# Tuning an antibody against human Cyclin-F

The target is the cyclin N-terminal domain of human Cyclin-F. The site is a partly hydrophobic helical surface bordered by a polar loop.

Target sequence: QASQAVSKQQVFSVQKGLNDTMRYILIDWLVEVATMKDFTSLCLHLTVECVDRYLRRRLVPRYRLQLLGIACMVICTRFISKEILTIREAVWLTDNTYKYEDLVRMMGEIVSALEGKI

Starting antibody Fv: VH: EVQLVQSGAEVKKPGESLKISCKGSGYSFTTYSIGWVRQMPGKGLEWMGDIFPKLSKITYSEKFKVQVTISADKSISTAYLQWSSLKASDTAMYYCARLSIGGYFSDTRRFLYWGQGTLVTVSS VL: DIVMTQTPLSLSVTPGQPASISCRSSQSLLDSDGNTNLHWYLQKPGQSPQLLIYKASDRASGVPDRFSGSGSGTDFTLKISRVEAEDVGVYYCSQLTKSSGTFGQGTKVEIK

Predicted starting complex, target first:
């Protein structure tokens, strides 16, 4: 689950309108994706850490939270996993809530916010 | 594959109670909302309400708010639609349907997968 | 309550000819996320409804490209460029917010 090293207060310090319940639901969904794609627990933990690091640095409106989560996973699979999560697969897993271009843009925003230190 | 399997047809008398079921499989049941849709004989579709099982959060249509109870049992991946006292006007086909995932985080809500329907007939 | 009004309510089409169905909502279906939450469903005879078009213009998986949706705000159109026998059924427009859900009356499409 979420790391004990990251306090809930620190993760949401810059946020407006996001709370622990929303994060919990997002993480639960990411667990489902990881299970479906047979990604490792390490991949999932790094994805959640990526989400939390981003949330500490950038304001995220609620409607983009799922996009943030899946984009973090797309990035993390490219560093850790034998099999990657493709951008097209990620879009499909959101039931096409977001477009391909939205996901690409979100990935760029993540890399920028984390200064490439994934 | 995602499947929603509903309980069988019911023939009831006015005043009787009824609980019909919708069992979801092929996905993480608690992560997706299940909606209920009524179709009266020869009529169109009516949204009755939905439940998000993870939080037990229920939203009712104002029309159906006091007429039915929506619930779920997460341990057996099943949603329910329940009447305490049926009326002849409750005669209809009832569908359950799974909502898109994005609907919790955004207002992009639509029914992606549908059950086969449960015909409820209420007559004297 | 958002009222969804479809026209026509019944449509008889010669095979291979186009069909057009209109849907009008009593208020804008543009949400705060910038999405237009107008969806189309098809209910074939004796079957459950199935999603056809979502967000006004996006085709659901497996839906042929002869189906197209358009419109914005309160006025929406579903077009079938060449109607085939398998397209027979009742077409519904719908909206579903977190607190409200309504369907249009339905448009029955049949082959003459």
């Amino acid at each position: 689950q979420a790391s004990q090293a990251v306090s809930k207060q620190q993760v949401f310090s810059v946020q407006k309108g996001l709370n622990d319940t929303m994060r919990y639901i997002l993480i639960d969904w990411l667990v489902e994706v990881a299970t479906m794609k047979d990604f490792t627990s390490l991949c999932l933990h790094l994805t959640v850490e990526c989400v939390d690091r981003y949330l500490r640095r950038r304001l995220v409106p609620r409607y983009r939270l799922q996009l943030l989560g899946i984009a973090c996973m797309v990035i993390c699979t490219r560093f850790i996993s034998k099999e990657i999560l493709t951008i097209r697969e990620a879009v499909w897993l959101t039931d096409n809530t977001y477009k391909y271009e939205d996901l690409v843009r979100m990935m760029g925003e993540i890399v920028s916010a984390l200064e490439g230190k994934i | 594959e995602v499947q929603l399997v509903q309980s069988g047809a019911e023939v009831k008398k006015p005043g009787e109670s009824l609980k019909i079921s919708c069992k979801g499989s092929g996905y993480s049941f608690t992560t997706y909302s299940i909606g209920w849709v009524r179709q009266m004989p020869g009529k169109g579709l009516e949204w009755m309400g939905d439940i998000f099982p993870k939080l037990s959060k229920i939203t009712y249509s104002e029309k159906f708010k006091v007429q039915v109870t929506i619930s779920a049992d997460k341990s057996i991946s099943t949603a329910y639609l329940q009447w305490s006292s049926l009326k002849a006007s409750d005669t209809a086909m009832y569908y359950c349907a799974r909502l898109s995932i994005g609907g919790y985080f955004s207002d992009t809500r639509r029914f992606l997968y549908w059950g086969q329907g449960t015909l409820v007939t209420v007559s004297s | 309550d958002i009222v969804m009004t479809q026209t026509p309510l019944s449509l008889s089409v010669t095979p291979g000819q186009p069909a057009s169905i209109s849907c009008r909502s009593s208020q804008s279906l543009l949400d705060s996320d910038g999405n237009t939450n107008l969806h189309w469903y098809l209910q074939k005879p004796g079957q459950s409804p199935q999603l056809l078009i979502y967000k006004a213009s996006d085709r659901a998986s497996g839906v042929p490209d002869r189906f197209s949706g358009s419109g914005s705000g309160t006025d929406f159109t579903l077009k079938i460029s060449r109607v085939e026998a398998e397209d027979v059924g009742v077409y519904y427009c719908s909206q579903l917010t977190k607190s409200s859900g309504t369907f249009g009356q339905g448009t029955k499409v049949e082959i003459k």

HC and LC mark the antibody's heavy and light chains, each numbered sequentially, and residues without a chain label belong to the target. The site's helices supply Met22, Ile25, Leu26, Asp28, Trp29, Glu32, Tyr63, Leu65 and Gln66, and its loop runs from Asp95 to Lys99. All structures and effects on binding are computed predictions, not measurements.

## Step 1: HC T31L + HC G102S + LC T97S

Q: HC Thr31 in CDR-H1 hydrogen-bonds to Asp28 and rests against Trp29. HC Gly102 in CDR-H3 grazes Gln66, Thr94 and Thr97, while LC Thr97 in CDR-L3 has no lasting contact. True or false: HC T31L + HC G102S + LC T97S leaves binding about equal?

A: False; predicted binding is far better, and this becomes the working design. HC Leu31 lies against Asp28 and Trp29, HC Ser102 hydrogen-bonds to the target's Thr97, and LC Ser97 stays out of contact. Either heavy-chain change could contribute, but this step cannot separate them.

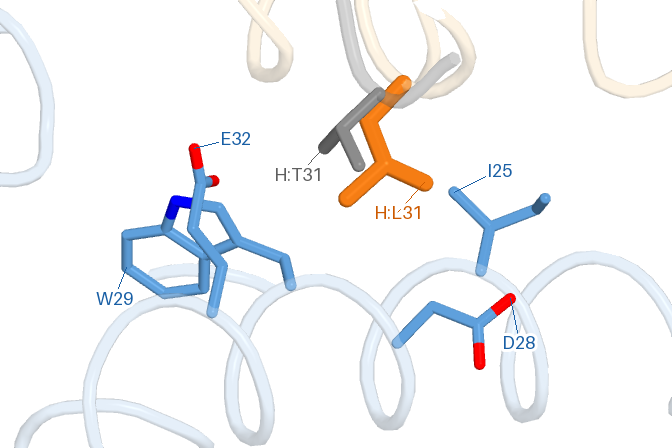
HC T31L, with the old side chain gray, the new one orange, and target residues Ile25, Asp28, Trp29 and Glu32 blue. Dashes in these pictures mark polar contacts in a single prediction; the text follows the consensus of the predictions, so the two can differ.

## Step 2: HC L31A

Q: HC Leu31 covers Asp28 and Trp29. What happens to affinity with HC L31A?

A: Predicted affinity falls. Alanine only brushes Trp29, so a methyl group seems too small to cover this patch.

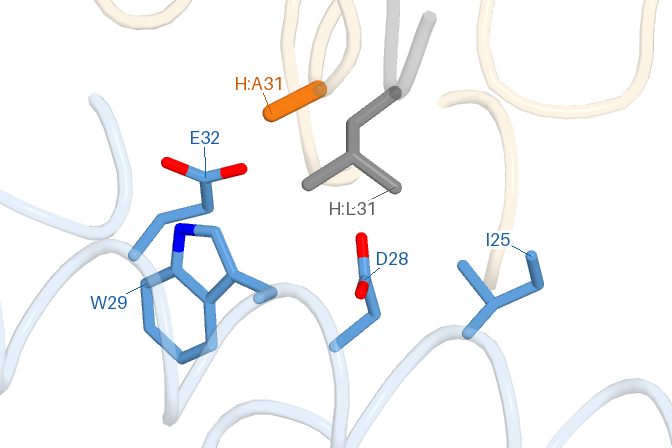
HC L31A beside Asp28 and Trp29.

## Step 3: HC L31T + HC S102N + LC A56V

Q: HC Leu31 contacts Asp28 and Trp29, HC Ser102 bonds to Thr97, and LC Ala56 in CDR-L2 has no regular partner. Can I order HC L31T + HC S102N + LC A56V without risking binding?

A: No, binding is predicted to drop. HC Thr31 skims Trp29 and Glu32, HC Asn102 touches Thr97 and hydrogen-bonds to Tyr98, and LC Val56 adds no contact. Lost leucine packing is a plausible cause.

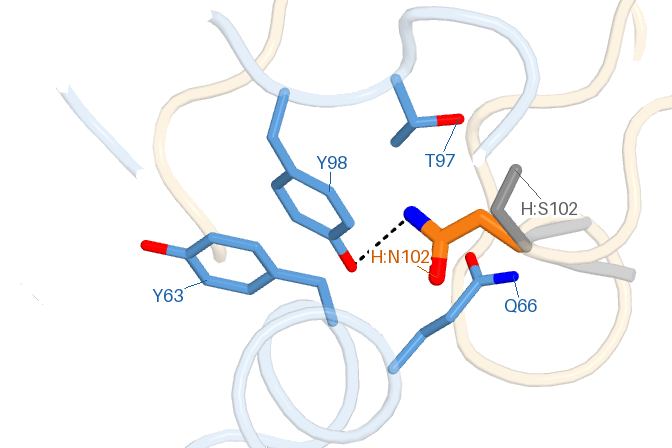
HC S102N near Thr97 and Tyr98.

## Step 4: HC L31T

Q: What happens to binding when HC L31T alone replaces the leucine against Asp28 and Trp29?

A: Modelled binding deteriorates. Threonine makes only glancing contact with Asp28, Trp29 and Glu32. This reversal isolates HC Leu31 as a contributor to the gain in step 1, probably through its larger nonpolar surface.

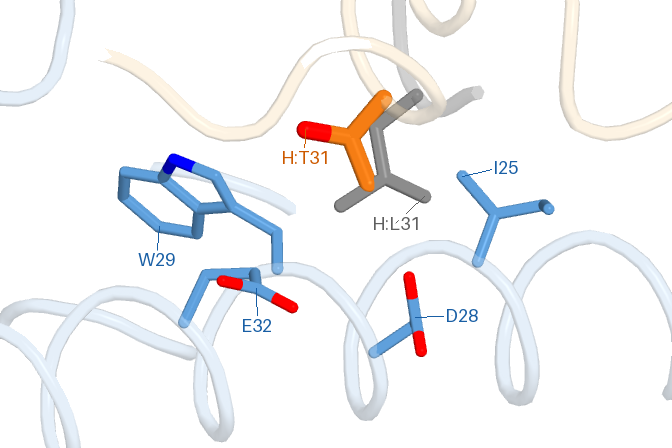
HC L31T with Asp28, Trp29 and Glu32.

## Step 5: HC Y32K

Q: HC Tyr32 in CDR-H1 hydrogen-bonds to Trp29 and Glu32. Would one anticipate weaker binding from HC Y32K?

A: No, comparable binding is expected. Lysine gives up those bonds and forms a salt bridge with Asp95, which may compensate. The working design keeps tyrosine.

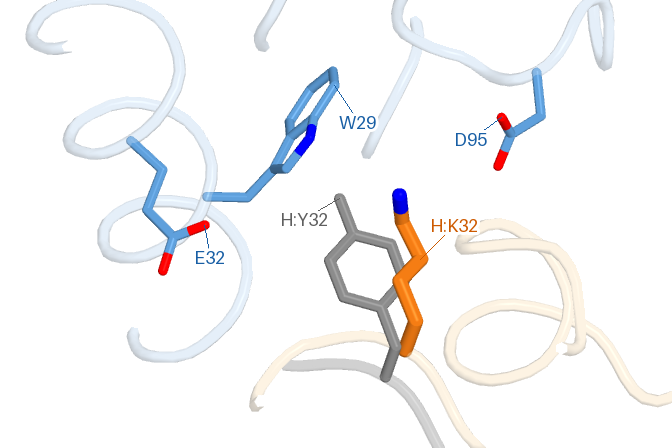
HC Y32K among Trp29, Glu32 and Asp95.

## Step 6: HC L31T + HC S102T + HC R110Y

Q: HC Leu31 meets Asp28 and Trp29, while HC Ser102 and HC Arg110 in CDR-H3 both hydrogen-bond to Thr97. True or false: HC L31T + HC S102T + HC R110Y matches the working design?

A: False; it is predicted to bind worse. HC Thr102 hydrogen-bonds to Gln66 and Tyr98, and HC Tyr110 to Tyr63, but HC Thr31 hardly reaches Asp28 and Trp29. The new bonds apparently fail to make up for losing leucine.

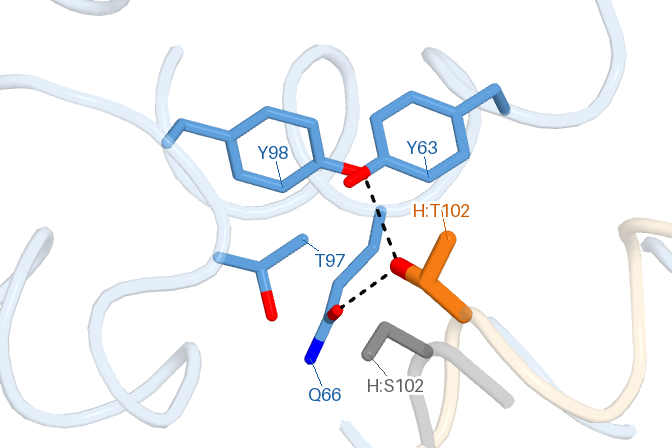
HC S102T with Tyr63, Gln66, Thr97 and Tyr98.

## Step 7: HC R110S

Q: HC Arg110 hydrogen-bonds to Thr97. How does affinity respond to HC R110S?

A: Computed affinity holds steady. Serine makes no lasting contact, suggesting that the arginine's bond is dispensable. The change is not carried forward.

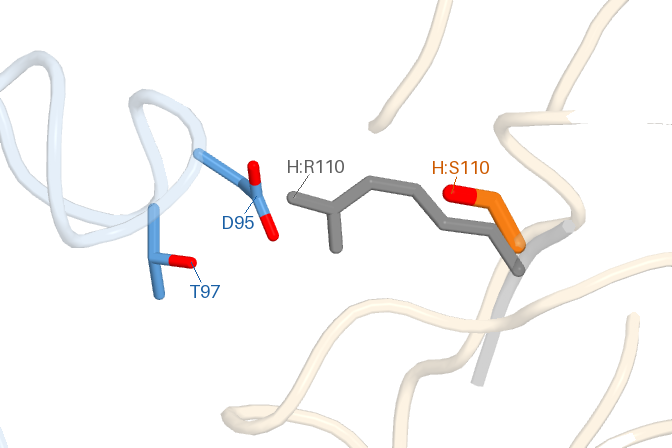
HC R110S near Asp95 and Thr97.

## Step 8: HC S102N

Q: HC Ser102 touches Thr97 and hydrogen-bonds to it. Can I order HC S102N without losing binding?

A: Yes, binding is predicted to hold. Asparagine stays against Thr97 and bonds to Tyr98 instead, so either small polar residue seems to suit this loop. That points away from asparagine as the problem in step 3. Serine stays.

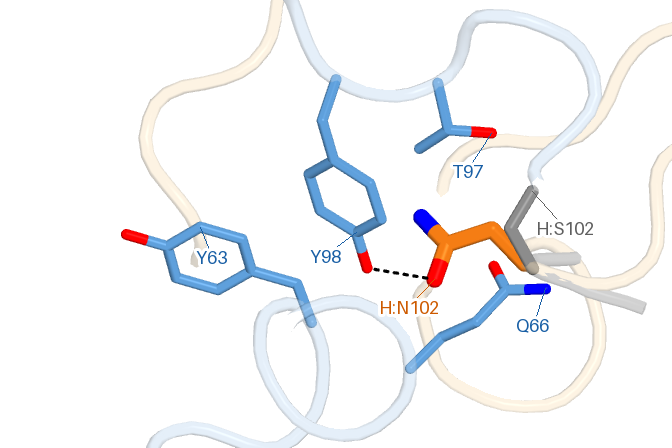
HC S102N beside Thr97 and Tyr98.

## Step 9: HC L31Y

Q: HC Leu31 rests on Asp28 and Trp29. What happens to binding when the antibody carries HC L31Y?

A: Predicted binding weakens, although tyrosine contacts Asp28, Trp29 and Glu32 and hydrogen-bonds to Asp28. Meanwhile HC Ser28, HC Lys54 and HC Leu55 lose packing contacts. The bulky ring may fit less comfortably than leucine, though the contacts alone do not settle this.

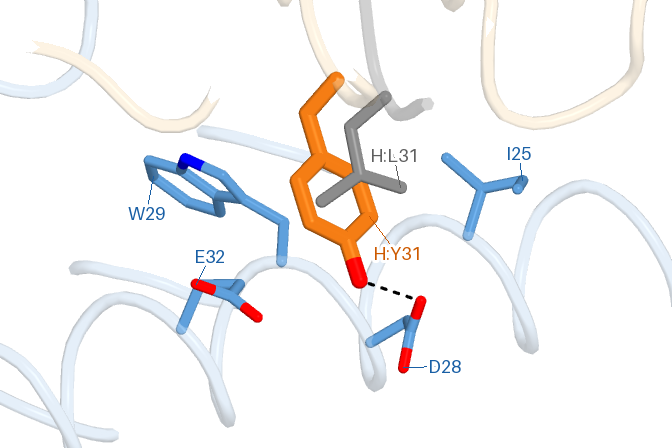
HC L31Y with Asp28, Trp29 and Glu32.

## Step 10: HC S28I + HC L31Q + HC F105E

Q: HC Ser28 in CDR-H1 contacts Glu32, and HC Leu31 covers Asp28 and Trp29. HC Phe105 in CDR-H3 nestles among Met22, Ile25, Leu26, Arg62, Leu65 and Gln66. Would one anticipate weaker binding from HC S28I + HC L31Q + HC F105E?

A: Yes, far weaker binding is predicted, and the antibody shifts on the target. HC Ile28 meets Glu32 and Met36, HC Gln31 touches Trp29, and HC Glu105 retains only Met22 while hydrogen-bonding to Asn19. A charge probably suits the hydrophobic pocket poorly, though all three changes may contribute.

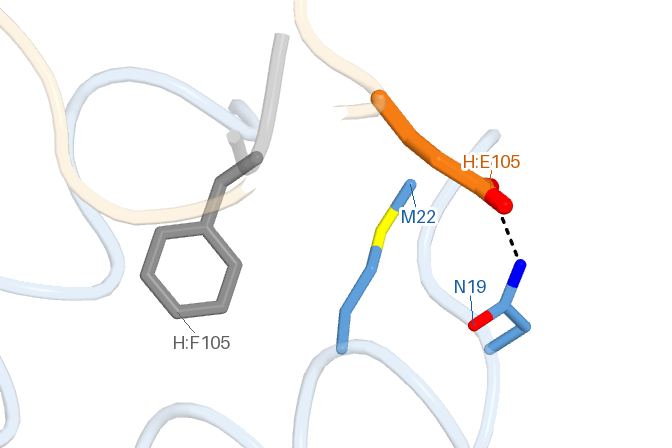
HC F105E near Asn19 and Met22, with the old binder overlaid on the new pose.

## Step 11: LC S97T

Q: LC Ser97 has no persistent target contact. True or false: LC S97T leaves binding about equal?

A: True, according to the prediction. Threonine makes no lasting contact either, so the light-chain change in step 1 was probably incidental. The working design keeps serine.

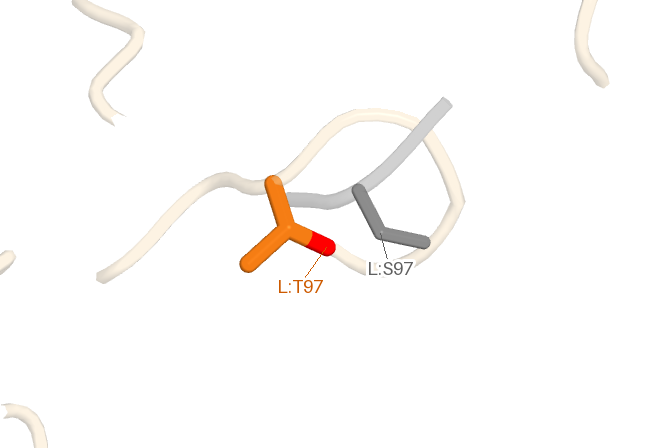
LC S97T, with no target residue close enough to draw.

## Step 12: HC I101L

Q: HC Ile101 in CDR-H3 lies against Ile25 and Trp29. What happens to affinity with HC I101L?

A: Predicted affinity rises slightly, and the change joins the working design. Leucine keeps only the Trp29 contact, while HC Ser106 gains one with Tyr63. Its different branching may fit better, but the contacts offer no clear explanation.

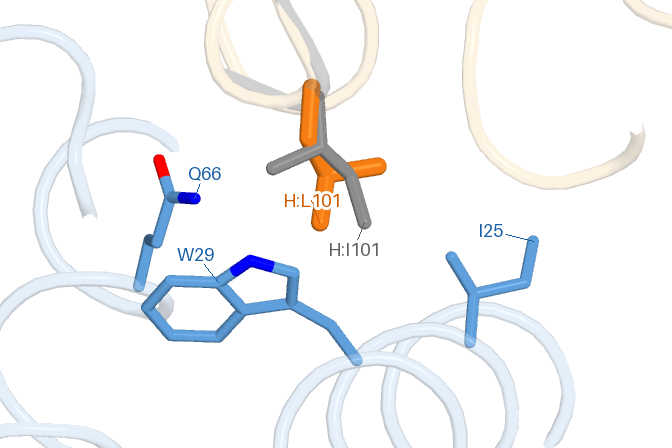
HC I101L among Ile25, Trp29 and Gln66.

## Step 13: HC R98H + HC S106V + LC S61V

Q: In CDR-H3, HC Arg98 forms a salt bridge with Asp95 and HC Ser106 touches Tyr63. LC Ser61 in CDR-L2 has no regular partner. Can I safely order HC R98H + HC S106V + LC S61V?

A: Yes, binding is expected to stay level. HC His98 loses the bridge, HC Val106 keeps Tyr63, and LC Val61 grazes Asn96. New hydrogen bonds from HC Ser100 to Asp95 and HC Ser102 to Gln66 may offset the loss. None of the changes is kept.

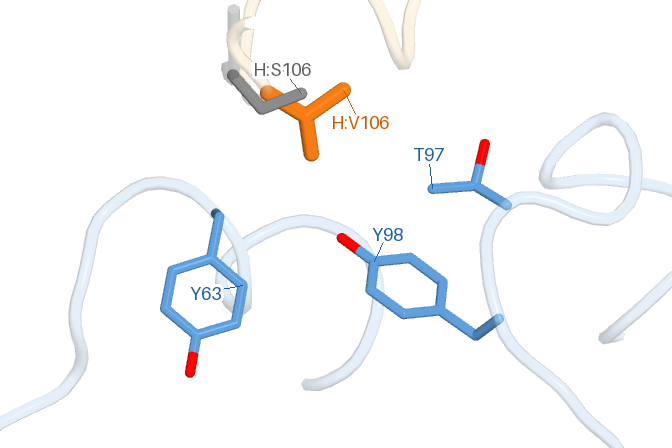
HC S106V near Tyr63, Thr97 and Tyr98.

## Step 14: HC F105Q

Q: HC Phe105 sits against Met22, Leu26 and Leu65, with a backbone hydrogen bond to Arg62. What happens to binding with HC F105Q?

A: Modelled binding deteriorates. Glutamine only skims the pocket's lining. Even an uncharged polar side chain seems a poor substitute for the ring, in keeping with step 10.

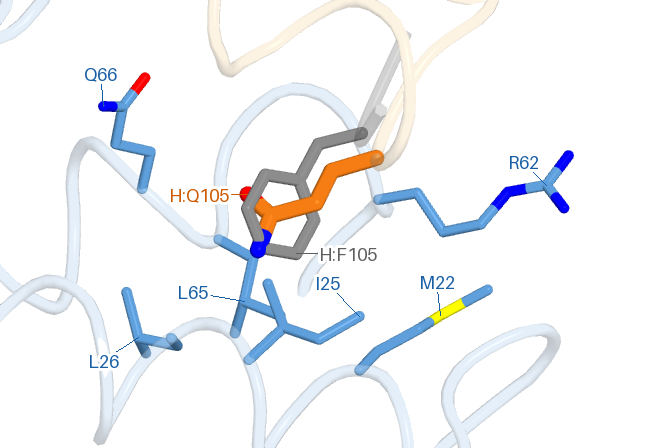
HC F105Q among Met22, Ile25, Leu26 and Leu65.

## Step 15: HC L101Y + HC Y104W + LC S61Y

Q: HC Leu101 contacts Trp29, its CDR-H3 neighbor HC Tyr104 covers Met22 and Ile25, and LC Ser61 lacks a partner. Would one anticipate weaker binding from HC L101Y + HC Y104W + LC S61Y?

A: Yes, weaker binding is predicted. HC Tyr101 contacts Ile25, Trp29 and Gln66 and bonds to the Ile25 backbone, HC Trp104 keeps only Ile25, and LC Tyr61 adds no contact. HC Leu55 in CDR-H2 loses Thr21 and Ile25, so the larger rings may crowd this helix.

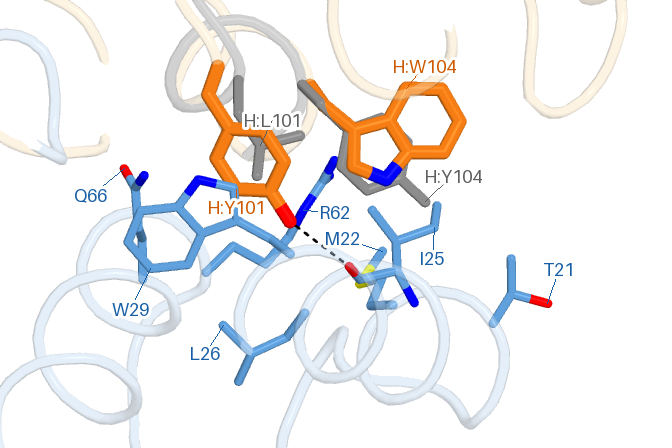
HC L101Y + HC Y104W with Met22, Ile25, Trp29 and Gln66.

## Step 16: LC K55Q

Q: LC Lys55 in CDR-L2 hydrogen-bonds to the backbone of the target's Thr97. True or false: LC K55Q leaves binding about equal?

A: False; predicted binding is slightly better, and the change is kept. Glutamine lies against Tyr63 and hydrogen-bonds to it. Combining packing with a neutral hydrogen bond may be worth a little more than the lysine's contact.

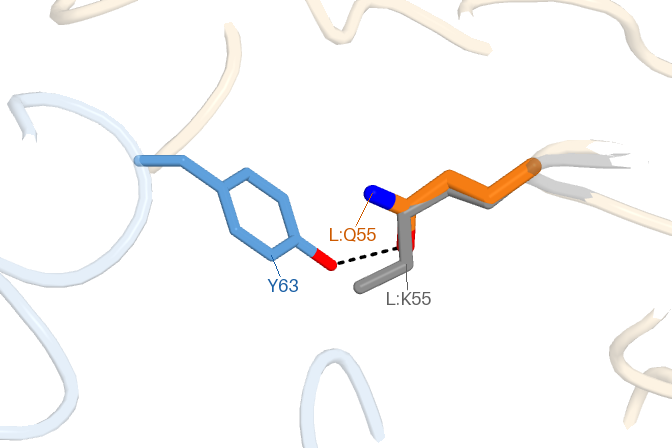
LC K55Q beside Tyr63, with the old binder overlaid on the new pose.

## Step 17: HC L31T

Q: HC Leu31 still covers Asp28 and Trp29. What does HC L31T do to affinity in the updated working design?

A: Computed affinity falls. Threonine again scarcely reaches either residue, suggesting that the intervening gains do not replace leucine's packing.

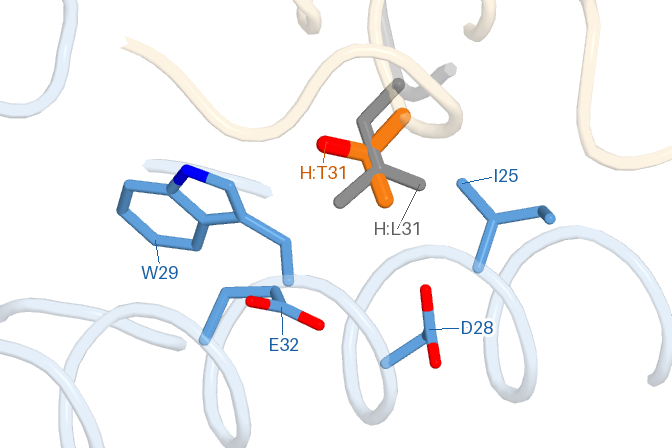
HC L31T near Asp28 and Trp29.

## Step 18: HC L31T + HC S100T + HC R109Y

Q: HC Leu31 contacts Asp28 and Trp29. In CDR-H3, HC Ser100 brushes Asp95 and Thr97, while HC Arg109 has no lasting contact. Can I order HC L31T + HC S100T + HC R109Y without losing binding?

A: No, a drop is predicted. HC Thr31 hydrogen-bonds to Asp28 and touches Trp29, while HC Thr100 and HC Tyr109 gain no contacts. Even with that bond, threonine seems inferior to leucine, although the other changes could also matter.

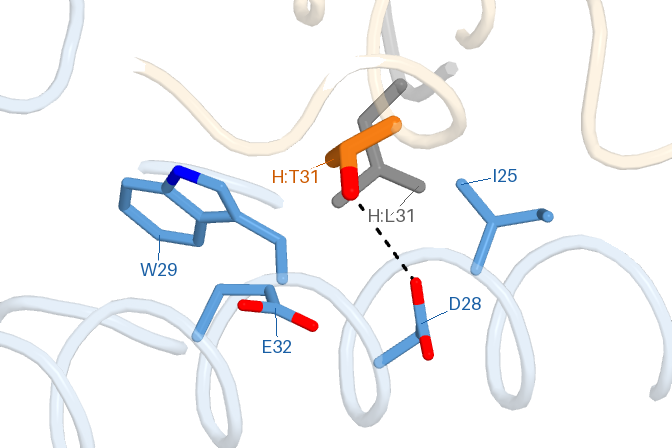
HC L31T with Ile25, Asp28, Trp29 and Glu32.

## Step 19: LC D58W

Q: LC Asp58 in CDR-L2 touches Lys99 and forms a salt bridge with it. What happens to binding with LC D58W?

A: Predicted binding improves, and the change is kept. Tryptophan lies across Tyr98 and Lys99, and HC Arg110 gains a hydrogen bond to Thr97. Broad packing against a ring and lysine's hydrocarbon stem plausibly outweighs the salt bridge.

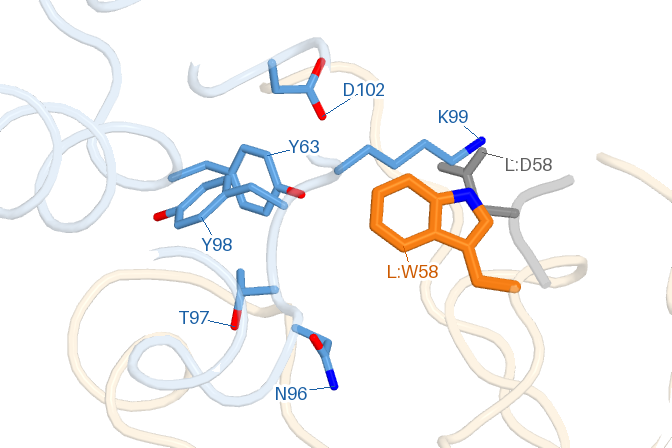
LC D58W beside Tyr98 and Lys99.

## The resulting design

The best design carries HC T31L + HC I101L + HC G102S + LC K55Q + LC D58W + LC T97S. It is predicted to bind far better than the start, with a confidently modelled interface, although LC Gln55 no longer shows a lasting contact with Tyr63.

Final sequence: VH: EVQLVQSGAEVKKPGESLKISCKGSGYSFTLYSIGWVRQMPGKGLEWMGDIFPKLSKITYSEKFKVQVTISADKSISTAYLQWSSLKASDTAMYYCARLSLSGYFSDTRRFLYWGQGTLVTVSS VL: DIVMTQTPLSLSVTPGQPASISCRSSQSLLDSDGNTNLHWYLQKPGQSPQLLIYQASWRASGVPDRFSGSGSGTDFTLKISRVEAEDVGVYYCSQLSKSSGTFGQGTKVEIK

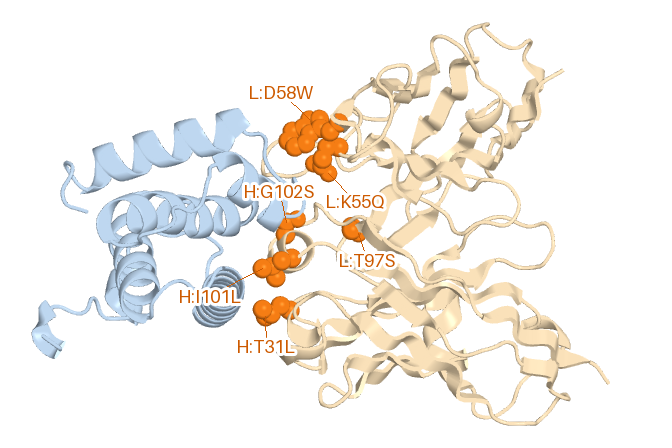
The final complex, with the target pale blue, the binder pale orange and the changed side chains as orange spheres.

## What this target wants

On the helices, the predictions favor well-fitted hydrophobic side chains: HC Leu31 against Asp28 and Trp29, HC Phe105 among Met22, Ile25, Leu26 and Leu65, and, by a slight margin, HC Leu101 on Trp29. HC Tyr104 and CDR-H2 also cover Ile25, with HC Lys54 pairing with Asp28.

Around the loop, they favor aromatic LC Trp58 over Tyr98 and Lys99 and slightly prefer neutral LC Gln55. They accept serine or asparagine at HC position 102, and tolerate replacing HC Tyr32 with lysine or HC Arg110 with serine.

They disfavor alanine, threonine or tyrosine at HC position 31, polar replacements for HC Phe105, and possibly enlarging HC positions 101 and 104 together. Extra hydrogen bonds appear to be poor compensation for lost hydrophobic fit.